Client: The target is a bacterial KaiB domain-containing protein, with this sequence: MIEPSEEECLDKGEPTVSETSAEDPYILHLYVTGTTPRSTQAILKTQHFCEEHLHGRYELEVIDIYQQPELARQAEVIAAPTLIKNWPLPSYKLVGNLSNLSRIMVVEDL

The starting minibinder is: SSYIKEIMLKLARNMIKEKSLLQEIEQIIEENAGDAEKFARAFKSLFSSKVKDESDARKFRSRYRIFKFLFKNNQ

This is the structural model for those sequences.
């Protein structure tokens, strides 16, 4: 058998590094509304920031409020775009044009 | 459908700095933007050939999730 199950690896979204937290990634969720220009601009702006400042220490997931309203409600997201940093603590929420993304970074990484 | 391909190409061109990797990803998009399963297989193959550590894996997963998000919005 030479067919590895790469699709499952790509679909999990969970870090493969277990209990050792020496380089735990930033866990980021970006809530948008469909594929509008505002949504794609938010995606680009967030991805650029992660690549420039977090390098490989992040996991970013994009969530469509229209397709997954339950997730948006559980996260108390009431406007789009909204970026939530769930890890490292403290949790932080940026709403709107995402003008100051550095606010999600812990002091140690500034 | 051509709208989604154009969005994917725009995102790739803005996210990926390495010219040769960008060219490979652009080709995958051009050939597979109409078929989520074919895109996933092609991207997974690229993933396997390029990823050497967890940092690379996170970058590829995040990029793939962005493209997958686009497919979900146009089913």
């Amino acid at each position: 058998m030479i067919e590895p199950s790469e699709e499952e690896c790509l679909d999990k979204g969970e870090p493969t590094v277990s209990e050792t937290s020496a380089e735990d990634p930033y866990i980021l969720h970006l809530y948008v509304t469909g594929t509008t220009p505002r949504s794609t601009q938010a995606i680009l702006k967030t991805q650029h920031f992660c690549e420039e400042h977090l390098h490989g220490r992040y996991e970013l997931e994009v969530i469509d409020i229209y397709q997954q309203p339950e997730l948006a409600r559980q996260a108390e997201v009431i406007a789009a775009p909204t970026l939530i940093k769930n890890w490292p603590l403290p949790s932080y929420k940026l709403v709107g044009n995402l003008s100051n993304l550095s606010r999600i970074m812990v002091v140690e990484d500034l | 459908s051509s709208y989604i391909k154009e969005i994917m190409l725009k995102l790739a061109r803005n996210m990926i700095k390495e010219k040769s990797l960008l060219q490979e990803i652009e080709q995958i998009i051009e050939e597979n933007a109409g078929d989520a399963e074919k895109f996933a297989r092609a991207f997974k193959s690229l993933f396997s050939s390029k990823v050497k550590d967890e940092s690379d894996a996170r970058k590829f997963r995040s990029r793939y999730r962005i493209f997958k998000f686009l497919f979900k919005n146009n089913q």

Consultant: Every structure and binding outcome here is a computed prediction, and none comes from an experiment.

Client: What does the replacement K72T, in the binder's helix 4, do?

Consultant: Predicted binding stays about the same. The binder's Lys72 hydrogen-bonds through its backbone to target Gln67, which threonine only grazes, so that bond seems dispensable. The starting design remains our baseline.

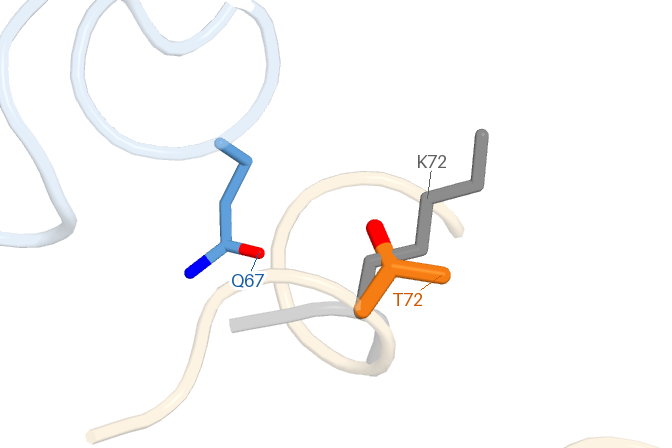
K72T beside target Gln67, with the old side chain gray, the new one orange and target residues blue. In every panel, a dashed line is a polar contact in that particular model; only those that persist from model to model count as bonds in the text.

Client: And S48A, in helix 3?

Consultant: The modelled interaction hardly changes, and the baseline stays. Alanine lacks the hydroxyl that lets binder Ser48 hydrogen-bond to target Glu6. Packing against target Leu10 also disappears, as it does with K72T, at no evident cost.

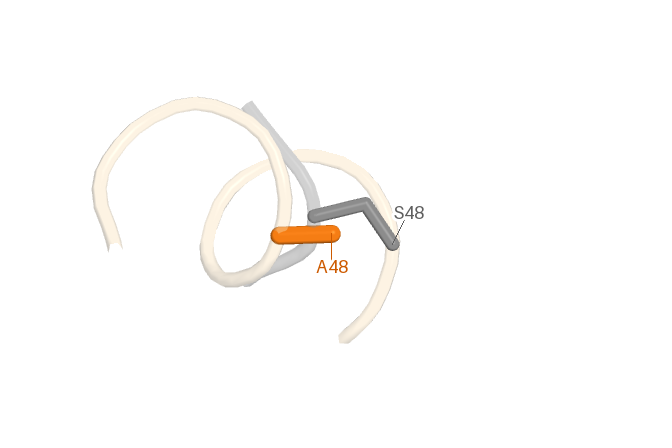
S48A, with the old binder overlaid on the new pose and no target residue near enough to draw.

Client: What about R65I, in helix 4?

Consultant: It is predicted to weaken binding, so arginine stays. Binder Arg65 forms a salt bridge with the target's Glu59, lies against its Glu61 and hydrogen-bonds to its Gly13 backbone. Isoleucine trades these for contact with target Leu60. A long, positive side chain probably suits this acidic strand better.

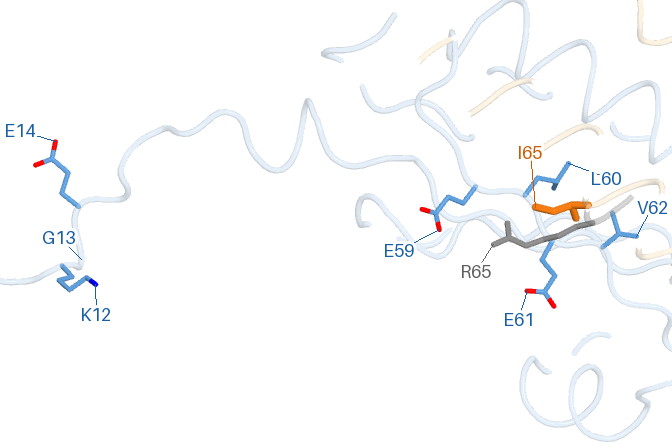
R65I with target Gly13, Glu59, Leu60 and Glu61.

Client: How does K44H, in helix 3, fare?

Consultant: Expected binding is essentially unchanged, and the replacement is not kept. Binder Lys44 rests against target Glu6, Glu7 and Leu10, while histidine finds no lasting partner. Together with S48A, this suggests that helix 3's hold on the target's N-terminal stretch contributes little.

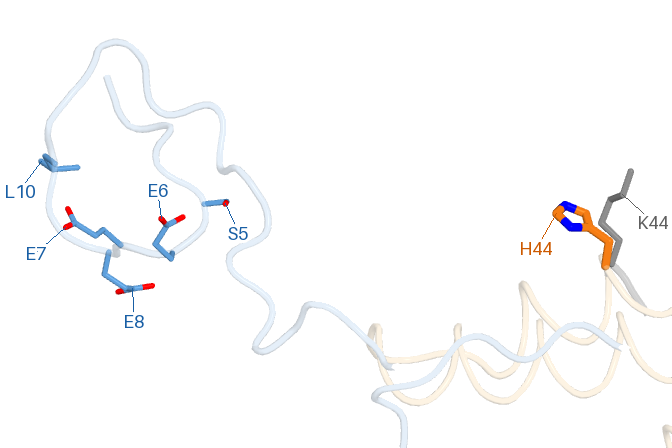
K44H with target Glu6, Glu7 and Leu10.

Client: What happens with F69R, in helix 4?

Consultant: The modelled interaction gets much weaker. Binder Phe69 sits among target Val32, Thr35, Ile43, Val62 and Asp64, whereas the arginine variant cannot be placed reliably on the target. This largely nonpolar patch likely favors a ring over a charge that needs water around it. The baseline stands.

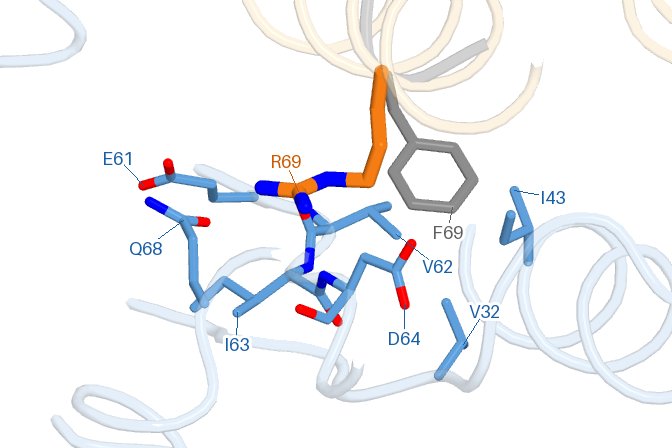
F69R overlaid on the earlier pose, with target Val32, Ile43, Val62 and Asp64.

Client: Suppose Y3I in helix 1 comes with R61Q and F69I in helix 4?

Consultant: Together they are predicted to weaken binding greatly, and none is kept. In the baseline, binder Tyr3 hydrogen-bonds to the backbone of target Thr35, and binder Arg61 pairs with target Glu59. The variant gives up that hydroxyl, that charge and the ring at position 69. It has no dependable pose, and the blame cannot be divided.

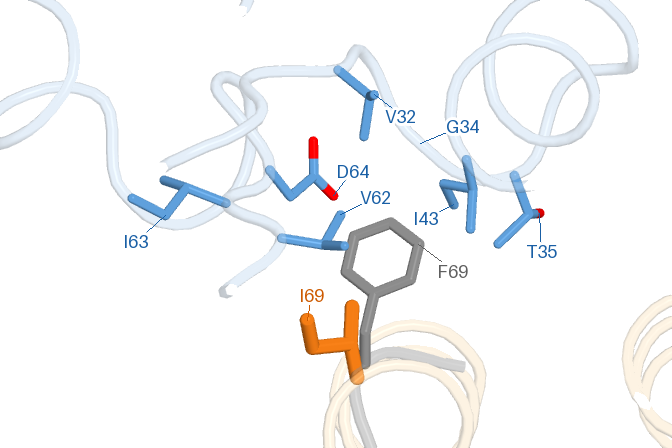
F69I overlaid on the earlier pose, with target Val32, Thr35, Ile43 and Val62.

Client: And R61Y, R65M and F69K, all in helix 4?

Consultant: Predicted binding is far weaker, so the baseline holds. Both arginines that pair with target Glu59 are gone, and a charged lysine replaces the ring on the nonpolar patch. Any of these could hurt, but no trustworthy arrangement emerges from which to read new contacts.

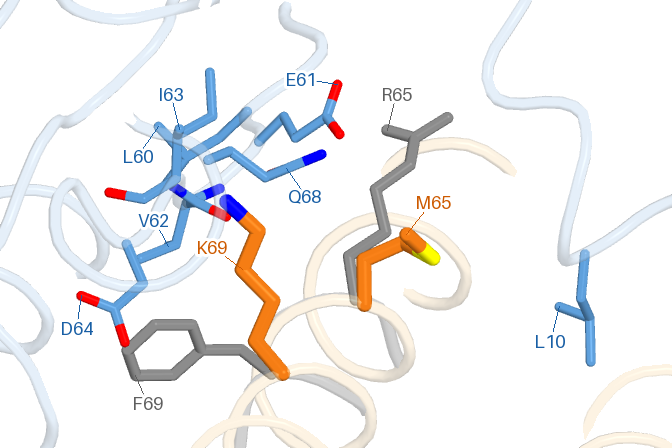
F69K and R65M overlaid on the earlier pose, with target Leu60, Glu61, Val62 and Asp64.

Client: What does S62T, in the same helix, do?

Consultant: The modelled interaction gets stronger, and this becomes the baseline. Threonine keeps serine's hydrogen bond to the backbone of target Leu60 and, with an extra methyl group, also packs against that residue.

The binder shifts as well: its Tyr3 and Ile7 reach target Thr40, and its Ile4 meets target Thr35, while its Asn14 leaves target Leu44 and His48. The gain may come from the snugger local fit, the repositioning or both.

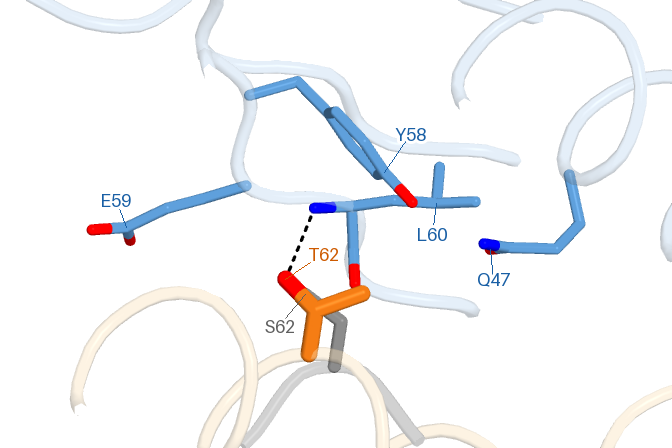
S62T with target Gln47, Tyr58, Glu59 and Leu60.

Client: How about F69Y on that baseline?

Consultant: It is predicted to strengthen binding and is carried forward. Binder Tyr69 preserves the ring's contacts with target Val32, Ile43, Val62 and Asp64, and adds hydrogen bonds to the target's Asp64 and Gly34 backbone. Tyrosine plausibly satisfies both the greasy patch and its polar rim, although binder Arg58 loses its salt bridge to target Glu59.

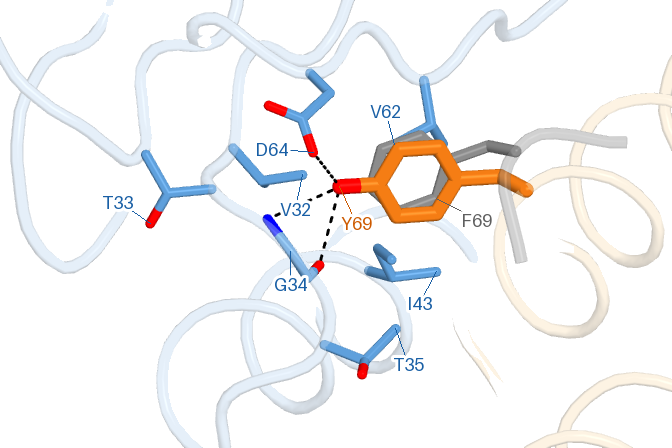
F69Y with target Val32, Gly34, Ile43, Val62 and Asp64.

Client: What comes of I7V, in helix 1?

Consultant: Computed binding is about level, so the binder keeps Ile7. Valine is a carbon shorter but still reaches target Thr40 and Leu44, which may be all this position needs.

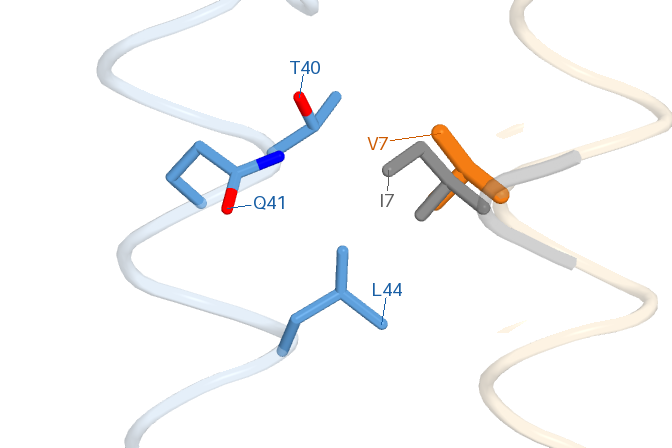
I7V with target Thr40, Gln41 and Leu44.

Client: And T62I, back in helix 4?

Consultant: The modelled interaction gets weaker, and threonine stays. In this baseline, binder Thr62 nestles against target Tyr58 and Leu60, while isoleucine touches target Tyr58 and Glu59. Binder Tyr69 also loses its hydrogen bond to target Asp64. Since serine works here too, the larger, wholly nonpolar side chain may fit poorly beside the strand's backbone.

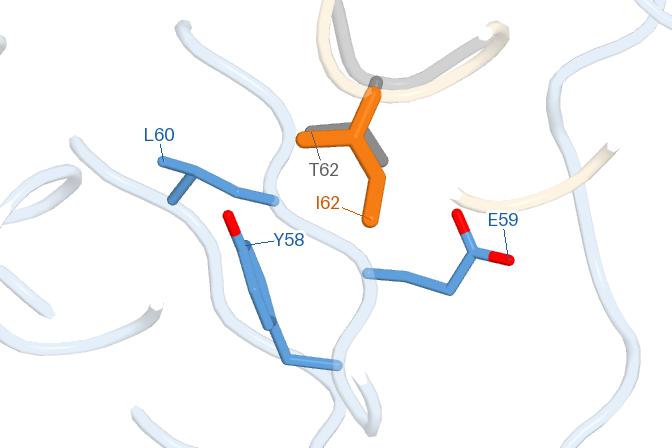
T62I with target Tyr58, Glu59 and Leu60.

Client: What about R58Q, a helical turn earlier?

Consultant: There is little change in predicted binding, and the baseline stays. Binder Arg58 lies against target Pro25 and Glu59. Glutamine keeps the latter contact and hydrogen-bonds to the backbone of target Tyr58. That may offset the lost links from binder Arg61 to target Glu59 and from binder Tyr69 to target Asp64.

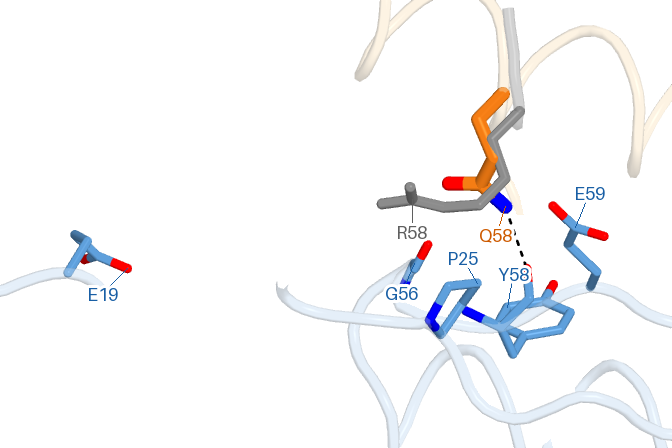
R58Q with target Pro25, Gly56, Tyr58 and Glu59.

Client: How does a trial of R61E, R65E and I66L in helix 4 turn out?

Consultant: It is predicted to weaken binding sharply and is dropped. In the baseline, binder Arg61 pairs with target Glu59, binder Arg65 brushes the same strand, and binder Ile66 lightly touches target Ile43 and Gln47. The variant has no credible pose. Repulsion between the new glutamates and the acidic strand is a reasonable guess, though the leucine's effect cannot be separated.

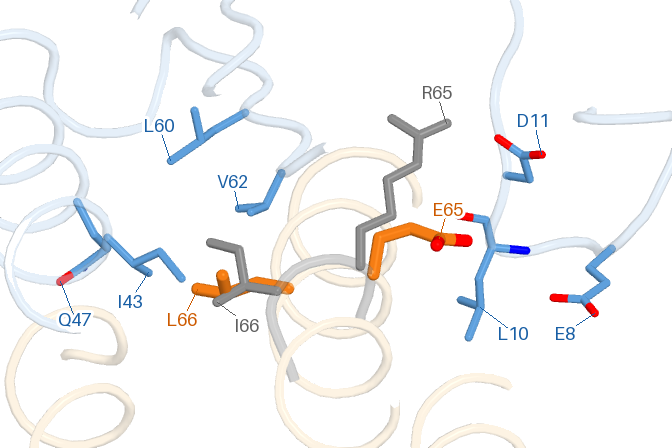
I66L and R65E overlaid on the earlier pose, with target Ile43, Gln47, Leu60 and Val62.

Client: What about K10E and L11F in helix 1, with Q27R in helix 2?

Consultant: The modelled interaction gets much stronger, and all three enter the baseline. Binder Leu11 touches target Ile43, Leu44 and Gln47, whereas phenylalanine covers target Thr40, Ile43 and Leu44. Binder Glu10 gives up lysine's contact with target Leu44, and position 27 has no stable target contact before or after.

The pose shifts, so binder Asn14 regains target Leu44 and His48, and binder Ile7 meets target Thr35, while the binder's Tyr3 and Ile4 lose contacts. A broad ring on the target helix's nonpolar face is an appealing explanation, but this trial does not isolate it.

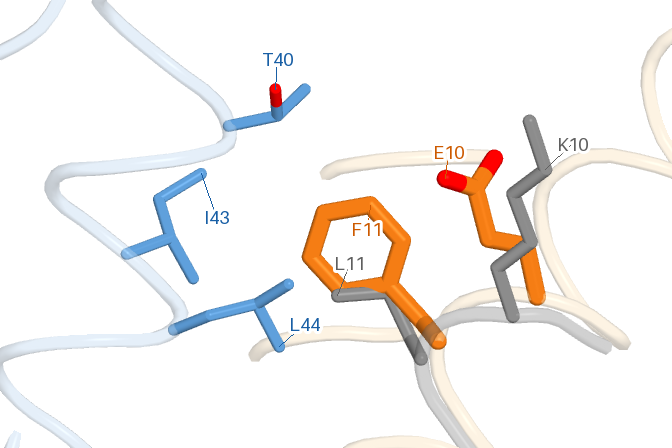
L11F and K10E, with the old binder overlaid on the new pose beside target Thr40, Ile43 and Leu44.

Client: And F11I and N14S in helix 1, with K59R in helix 4?

Consultant: Predicted binding becomes far weaker, so the baseline stays. Of the ring's partners, binder Ile11 retains only target Leu44. Binder Ser14 merely skims target Leu44 and His48, without Asn14's backbone hydrogen bond. Binder Arg59 leaves lysine's place against target Tyr58 to pair with target Glu51, and the binder's Arg58 and Arg63 lose their salt bridges. Thinner coverage of the target helix may contribute.

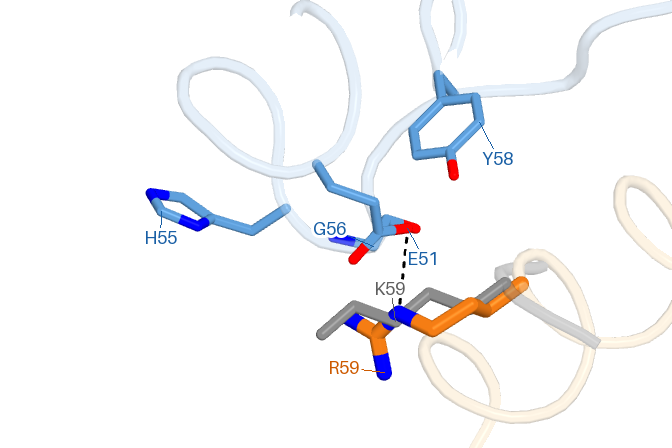
K59R with target Glu51, His55, Gly56 and Tyr58.

Client: What do R63W, I66V and N73I do in helix 4?

Consultant: They make the modelled interaction much weaker and are not kept. Binder Trp63 cannot form arginine's salt bridge with target Glu51 and scarcely reaches target Gln47. Binder Val66 holds target Ile43 but loses target Gln47. Binder Ile73 adds target Thr35 and Asp64 to asparagine's contact with target Gly34. Lost charge pairing, reduced packing or a nonpolar group beside an aspartate could each be responsible.

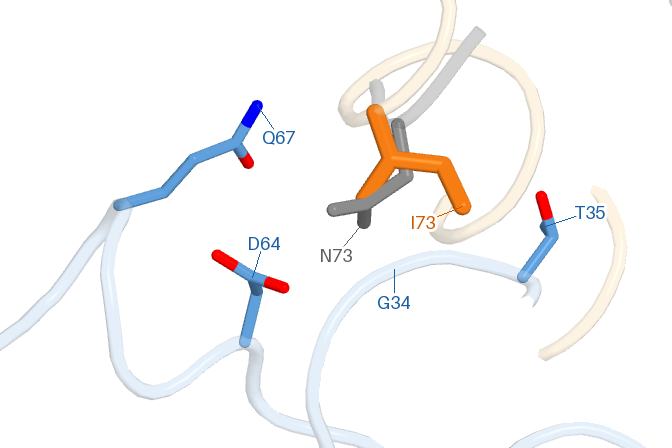
N73I, with the old binder overlaid on the new pose beside target Gly34, Thr35, Asp64 and Gln67.

Client: What does K59R do alone?

Consultant: Expected binding is much the same, and lysine stays. The side chain again moves from target Tyr58 to target Glu51 and Gly56, taking over the salt bridge from binder Arg63 in what looks like an even exchange. This points to F11I, N14S or both as the likely trouble in the earlier combination.

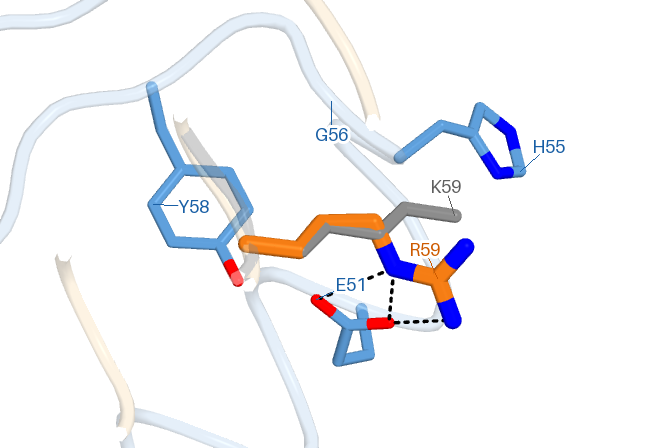
K59R, with the old binder overlaid on the new pose beside target Glu51, His55, Gly56 and Tyr58.

Client: Which design comes out best overall?

Consultant: The one carrying K10E, L11F, Q27R, S62T and F69Y. It is predicted to bind far more strongly than the start, with a confidently modelled interface.

Its sequence is: SSYIKEIMLEFARNMIKEKSLLQEIERIIEENAGDAEKFARAFKSLFSSKVKDESDARKFRTRYRIFKYLFKNNQ

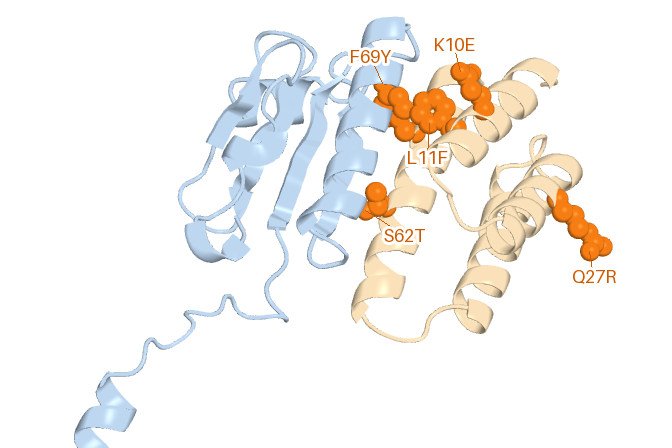
The final complex, with the target pale blue, the binder pale orange and side chains that differ from the start as orange spheres.

Client: So what does this target want from a binder?

Consultant: The predictions favor an interface carried by binder helices 4 and 1, with little need for helix 3's contacts. The clearest preferences are tyrosine at 69, covering target Val32, Ile43 and Val62 while hydrogen-bonding at the rim, and a small, polar threonine at 62 against target Leu60.

They also favor positive charge facing the target's glutamates: binder Arg65, and probably Arg61, near target Glu59, and an arginine at either 63 or 59 for target Glu51. Support for the binder's Phe11, Asn14 and Ile66 along the target helix comes only from combined replacements. Binder positions 7, 58 and 72 tolerate the changes tried.

The predictions argue against a charged residue at 69 and against isoleucine at 62 or 65. Less directly, they discourage acidic residues at 61 and 65, and shrinking the side chains at 11 and 14 together.